The target is an SCP2 domain-containing protein from Actinomycetota, possibly a single domain of the full protein.

Target sequence: MSNPDSRTAVETALKHLLEQVPALKPLKLIAAAEVHGGRDTQLVRIEMPGPKVTKELAPDARVTLDIRRDVLNDLVDADIQSWVRAWNTGRFKATGVDQYLKLIGQVVGKTAERARQHQGAKYKH

The starting design is a 65-residue minibinder: MSEVEEYYEEFLELMSKNPLSRDESEDIYSYFYTLMKNELKKTDDEKAKELFKKFKKMFEEFLKQ

Modelled complex:
């Protein structure tokens, strides 16, 4: 697979993430992604649920993801733990309405923690 | 503690923060309604049913405003 455009990369990453975090699927949200590569920034509009991902401005976005293209490439096929680690180490930035940011963080974090605990319980038997 | 109880507590904490627009509030109410209703299909927990009743009443009062 050659270098997909940023819209396709965002769409692929988001669909992968939503399959890992199904509790996010019913969330109604307009978000924006600003994907930085070289000297250019690509603007992507995200409509949830769906998701519908388009190469458009999102002036109505409640949440904006600010991410370098190389970081997005690393995360496209990544598990939820990789997303959490990238967030915690500042590899990308999310800004917007506090309640949406907290909600998404809590749902993703809870899902990641349960996956970790399930793996631990598995080894005790 | 059931998932419904956890969602109810998360909802209360989330909504105690800075004010949201009406549309944002409605979207968040609808989200937690969907999550709690789906989790109630998986349990007979009486406390979970009671908390969901309380949540529905709050949502109904919100919609009347």

The site includes the target's helical residues A23 and L24, the loop from P26 to K28, the loop residues R62 and V97, and a helical stretch from D98 to R114. The binder meets it with helices 1 and 2 and the loop between them. Every structure and every effect on binding described here is computed, and none is measured.

Each design is made from the working design, the best so far, and compared with it.

## Design 1: E26Y

Problem: If E26Y, in binder helix 2, were built, would it be expected to bind better than the starting design?

Solution: Probably not; it is predicted to fall far short. Neither glutamate nor tyrosine makes a steady contact with the target, so the contacts do not explain the drop. The edit is discarded.

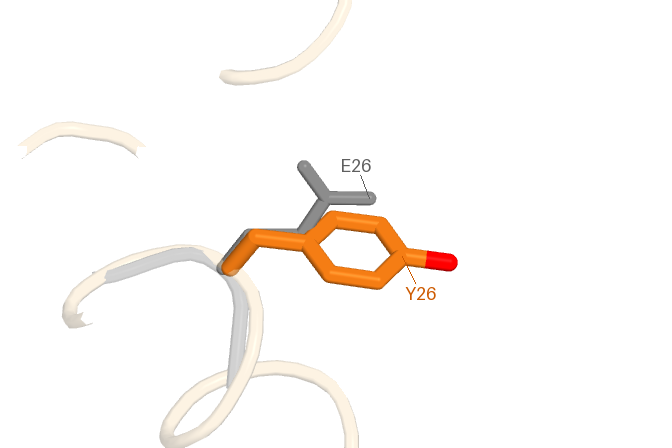
E26Y, with no target residue near enough to draw; close-ups show the old side chain in gray, the new one in orange and target residues in blue. Here and below, any dashes link polar atoms that lie close in one sampled model; the text goes by what most predictions agree on, which may be fewer bonds.

## Design 2: E6L and L35R

Problem: Do E6L in helix 1 and L35R in helix 2 together improve or worsen predicted binding?

Solution: They worsen it greatly. Leucine at position 6 cannot keep the salt bridge to target K110, and binder E3 loses its bridge to target R114. R35 still rests against target A23 and adds a hydrogen bond to its backbone, while binder D27 gains one to target Y100. The lost charge pairs may outweigh these gains, but neither edit can be blamed individually. Both are dropped.

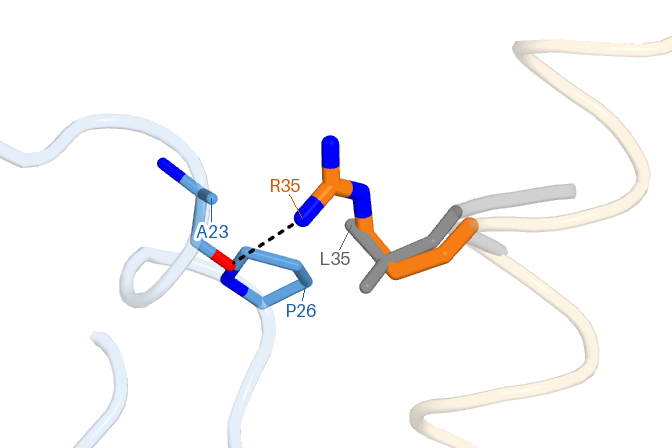
L35R beside target A23 and P26.

## Design 3: L35F

Problem: True or false: relative to the working design, L35F alone is predicted to favor binding.

Solution: False; it is predicted to disfavor binding strongly. Phenylalanine lies against target A23 as leucine does, but neighboring binder T34 loses touch with target P26. A new backbone hydrogen bond from binder L14 to target Q99 does not compensate. The ring may be too bulky for this spot, and L35 stays.

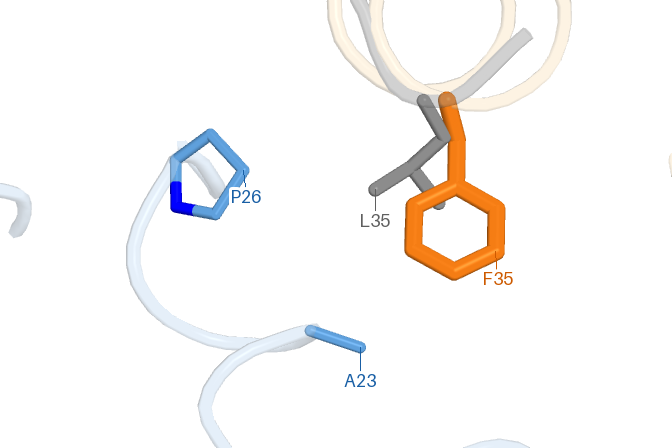
L35F beside target A23 and P26.

## Design 4: I28K

Problem: Where does I28K, in helix 2, stand against the working design in predicted binding?

Solution: Far behind. Binder I28 sits against target Y100, whereas the lysine variant has no reliable placement from which to read contacts. A charged side chain plausibly suits this nonpolar contact poorly, especially on a target face already rich in positive charge. The edit is discarded.

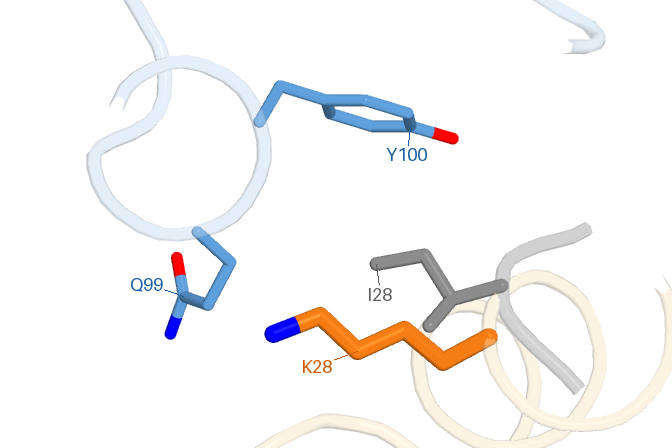
I28K beside target Q99 and Y100.

## Design 5: E24D

Problem: Indicate whether E24D, in helix 2, raises, lowers or preserves predicted binding.

Solution: It raises it. Binder E24 lies against target R62, V97 and Y100 and forms a salt bridge with R62. Aspartate, one carbon shorter, keeps the bridge and the Y100 contact, gives up the other packing, and adds a hydrogen bond to Y100. The shorter reach seems to let one carboxylate serve both partners. E24D enters the working design.

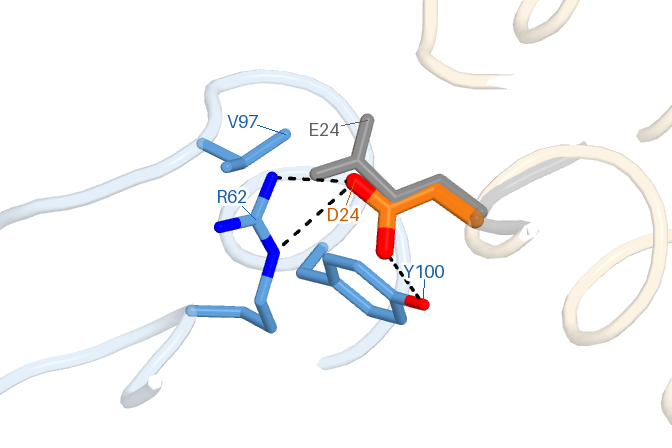
E24D beside target R62, V97 and Y100.

## Design 6: L20H and D24L

Problem: Would a variant with L20H in the loop and D24L in helix 2 be expected to outdo the working design?

Solution: Probably not; it is predicted to be much weaker. H20 keeps the contact with target Q99 and adds a hydrogen bond. Leucine at binder position 24 touches target R62, V97, Q99 and Y100, but cannot make aspartate's salt bridge or hydrogen bond. Binder D27 picks up R62 and leaves target K28, while binder E13 and N18 lose their bonds to target K102 and Q99. Removing the carboxylate is a plausible cause, though the two edits are not separated. Neither is kept.

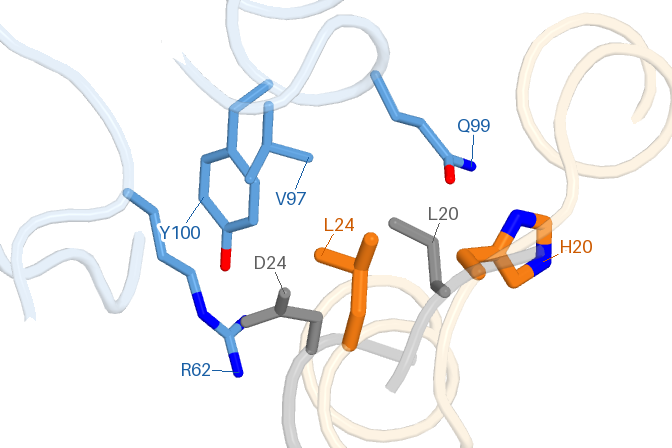
D24L and L20H beside target R62, V97, Q99 and Y100.

## Design 7: L14I and L35I

Problem: Can you tell whether L14I in helix 1 and L35I in helix 2 help or harm predicted binding?

Solution: Together they help. Binder L14 touches target Q99 and K102, and isoleucine extends this to L103 and Q106. I35 keeps the contact with target A23. Binder E10 now also lies against Q106, and binder E13 hydrogen-bonds to it. Moving the branch point of a side chain may improve its fit without adding bulk, but the credit belongs to the pair. Both edits are carried forward.

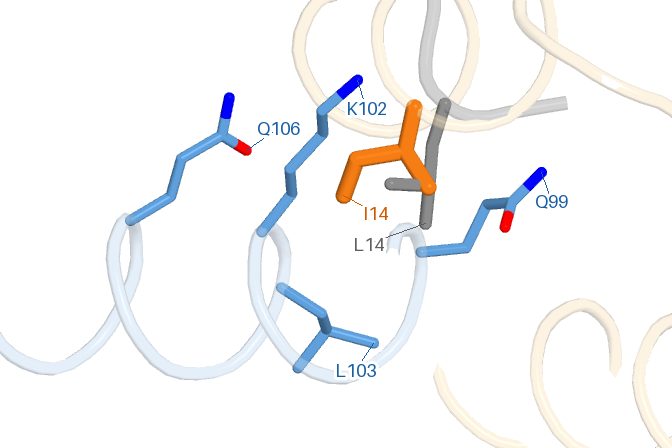
L14I beside target Q99, K102, L103 and Q106.

## Design 8: K17E

Problem: True or false: K17E, in the binder's loop, is predicted to favor binding.

Solution: False; predicted binding is about the same. Binder K17 sits near the like charge of target K102. Glutamate turns this into a salt bridge and also touches target Q99. The pairing may be worth little because water competes for such charges. K17 stays.

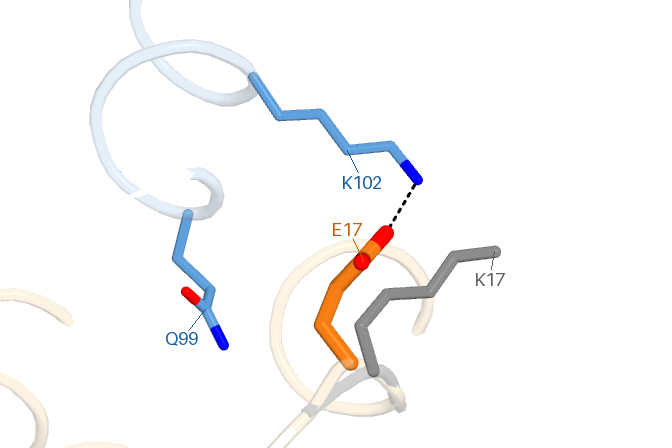
K17E beside target Q99 and K102.

## Design 9: K17N

Problem: Where does K17N place the binder relative to the working design?

Solution: About level in predicted binding. Asparagine removes the positive charge and only grazes target K102. With positive, negative and neutral side chains faring alike, position 17 appears to contribute little. The edit is not adopted.

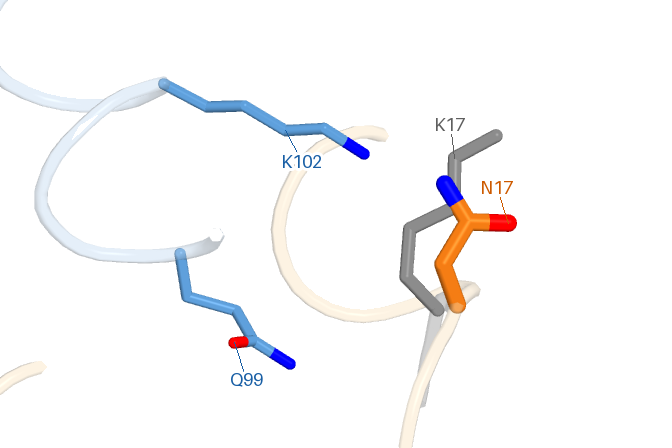
K17N beside target Q99 and K102.

## Design 10: E10M

Problem: Does E10M, in helix 1, raise, lower or preserve predicted binding?

Solution: It raises it. Binder E10 touches target Q106 and forms a salt bridge with K110. Methionine gives up the bridge but lies against both Q106 and V107. Binder E6 also gains a bridge to target R114, and binder I28 a contact with target Q99. Covering the valine with a flexible nonpolar chain seems worth more than the lost charge pair. E10M joins the working design.

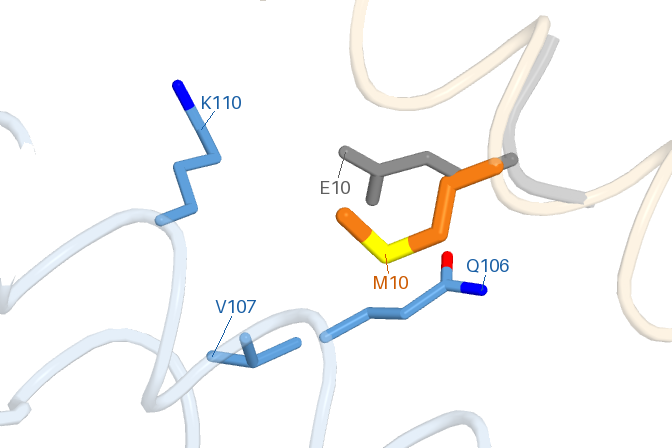
E10M beside target Q106, V107 and K110.

## Design 11: D27N

Problem: Assuming D27N were made in helix 2, would it be expected to beat the working design?

Solution: Probably not; the two are predicted to be about even. Binder D27 lies against target K28 and forms a salt bridge with it. Neutral asparagine loses the bridge, stays in contact, and adds packing and a hydrogen bond with target Y100. One polar interaction apparently substitutes for the other. D27 remains.

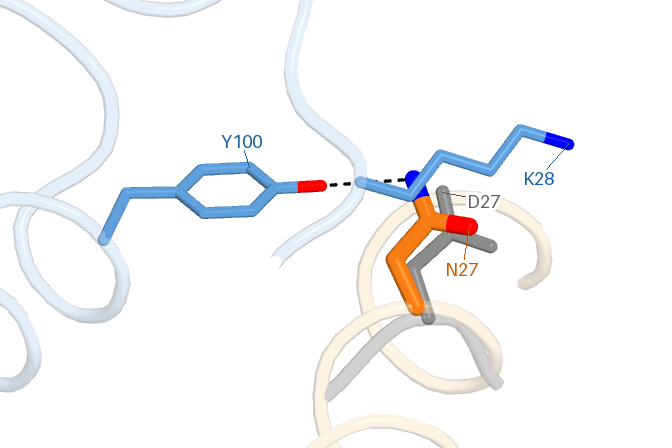
D27N beside target K28 and Y100.

## Design 12: M10S and Y31V

Problem: Do M10S in helix 1 and Y31V in helix 2 strengthen or weaken predicted binding?

Solution: They weaken it greatly. Serine hydrogen-bonds to target Q106 but no longer reaches V107. Binder Y31 spans target A23, P26, L27 and L103 and hydrogen-bonds to the A23 backbone; valine retains only L27 and L103. Binder E6, Y7 and E13 also lose contacts, although binder D27 gains a hydrogen bond to target Y100. Shrinking two large side chains probably leaves gaps, with each edit's share unknown. Both are dropped.

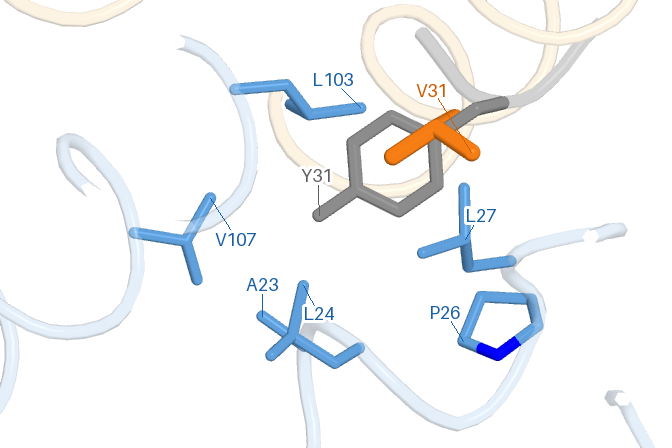
Y31V beside target A23, L24, P26, L27, L103 and V107.

## Design 13: L20M

Problem: True or false: L20M, in the loop, is expected to improve binding.

Solution: False; the prediction is essentially unchanged. Methionine rests against target Q99 just as leucine does, suggesting that either nonpolar chain can do this job. L20 is retained.

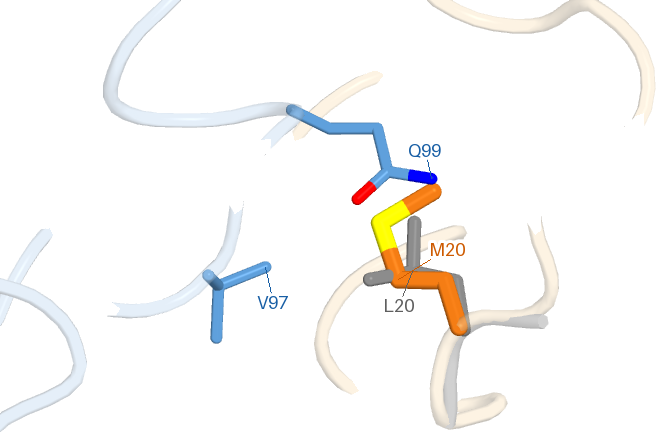
L20M beside target V97 and Q99.

## Design 14: E13M

Problem: How does E13M, in helix 1, compare with the working design in predicted binding?

Solution: It is roughly level. Glutamate hydrogen-bonds to target Q106, whereas methionine simply lies against it. The two ways of meeting this glutamine appear similar in value, and E13 stays.

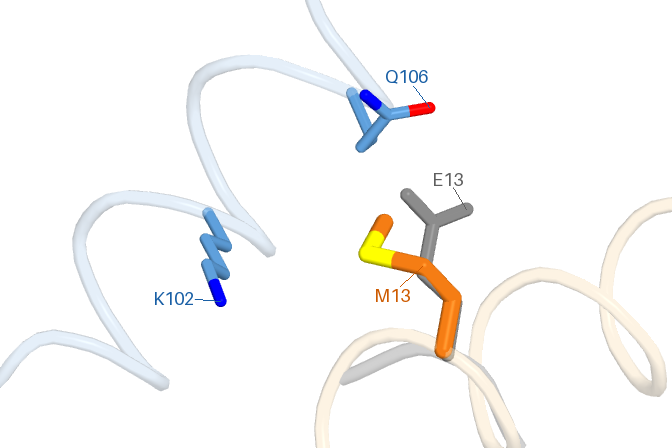
E13M beside target K102 and Q106.

## Design 15: I28T

Problem: Indicate whether I28T, in helix 2, raises, lowers or preserves predicted binding.

Solution: It lowers it. Binder I28 by now touches target Q99, Y100 and L103, while the smaller, more polar threonine makes no steady contact. Binder D27 also loses its bridge to target K28. New contacts from binder E13 to target K102 and binder D24 to target R62 do not make up the loss. Taken with I28K, this suggests the position needs nonpolar bulk. I28 stays.

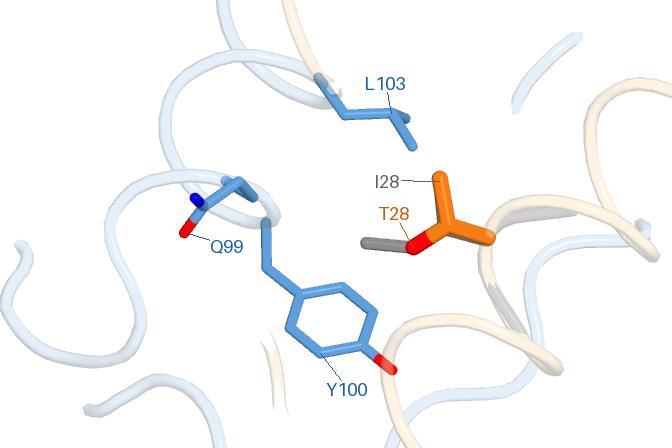
I28T beside target Q99, Y100 and L103.

## Design 16: Y7R

Problem: If Y7R were built in helix 1, would it be expected to bind better than the working design?

Solution: Probably not; it is predicted to fall short. Binder Y7 lies against target K110. Arginine loses that contact and brings a positive charge close to target R114. Binder E3 loses its bridge to K110 and binder I28 its contact with target Q99, though binder E13 gains a bridge to target K102. Repulsion and lost packing probably both contribute. The edit is discarded.

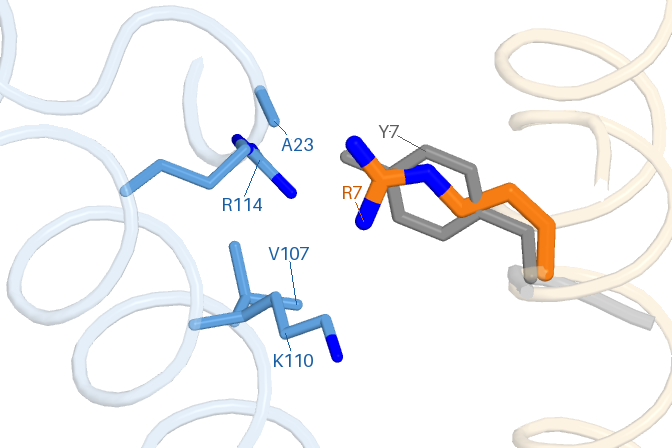
Y7R beside target A23, V107, K110 and R114.

## Design 17: Y7F

Problem: Does Y7F, at the same position, improve or worsen predicted binding?

Solution: Neither; it looks neutral. Phenylalanine keeps the contact with target K110, and binder E6 now packs against that lysine too. The ring appears to matter more than tyrosine's hydroxyl. Y7 is retained.

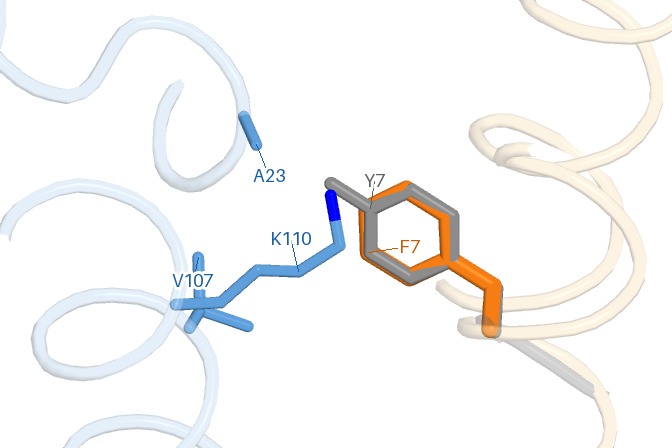
Y7F beside target A23, V107 and K110.

## What this target wants from a binder

The best design overall is design 10, carrying E10M, L14I, E24D and L35I. It is predicted to bind far better than the starting design, and its modelled interface is confident.

Final sequence: MSEVEEYYEMFLEIMSKNPLSRDDSEDIYSYFYTIMKNELKKTDDEKAKELFKKFKKMFEEFLKQ

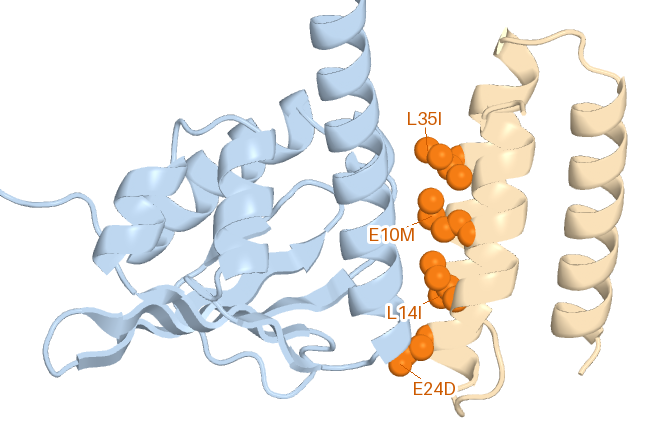
The whole final complex, with the target in pale blue, the binder in pale orange and side chains that differ from the start as orange spheres.

The predictions favor a largely nonpolar center. Binder M10 covers target Q106 and V107, I14 meets target Q99, K102 and L103, and I28 meets target Q99, Y100 and L103. Binder Y31 spans the patch from target A23 to L103, flanked by binder F32, T34 and I35. The isoleucines at 14 and 35 are supported only as a pair.

Around this center, the predictions favor aspartate at binder position 24 to engage target R62 and Y100, and an aromatic ring at position 7 against target K110. Binder E3 and E6 supply negative charge opposite target K110 and R114. Positions 13, 17, 20 and 27 tolerate the single edits tried, with no clear gain.

The predictions disfavor lysine or threonine at binder position 28, arginine at 7, phenylalanine at 35 and, for reasons the contacts leave open, tyrosine at 26. They also disfavor shrinking positions 10 and 31 together, and the paired edits that remove the acid at 6 or 24.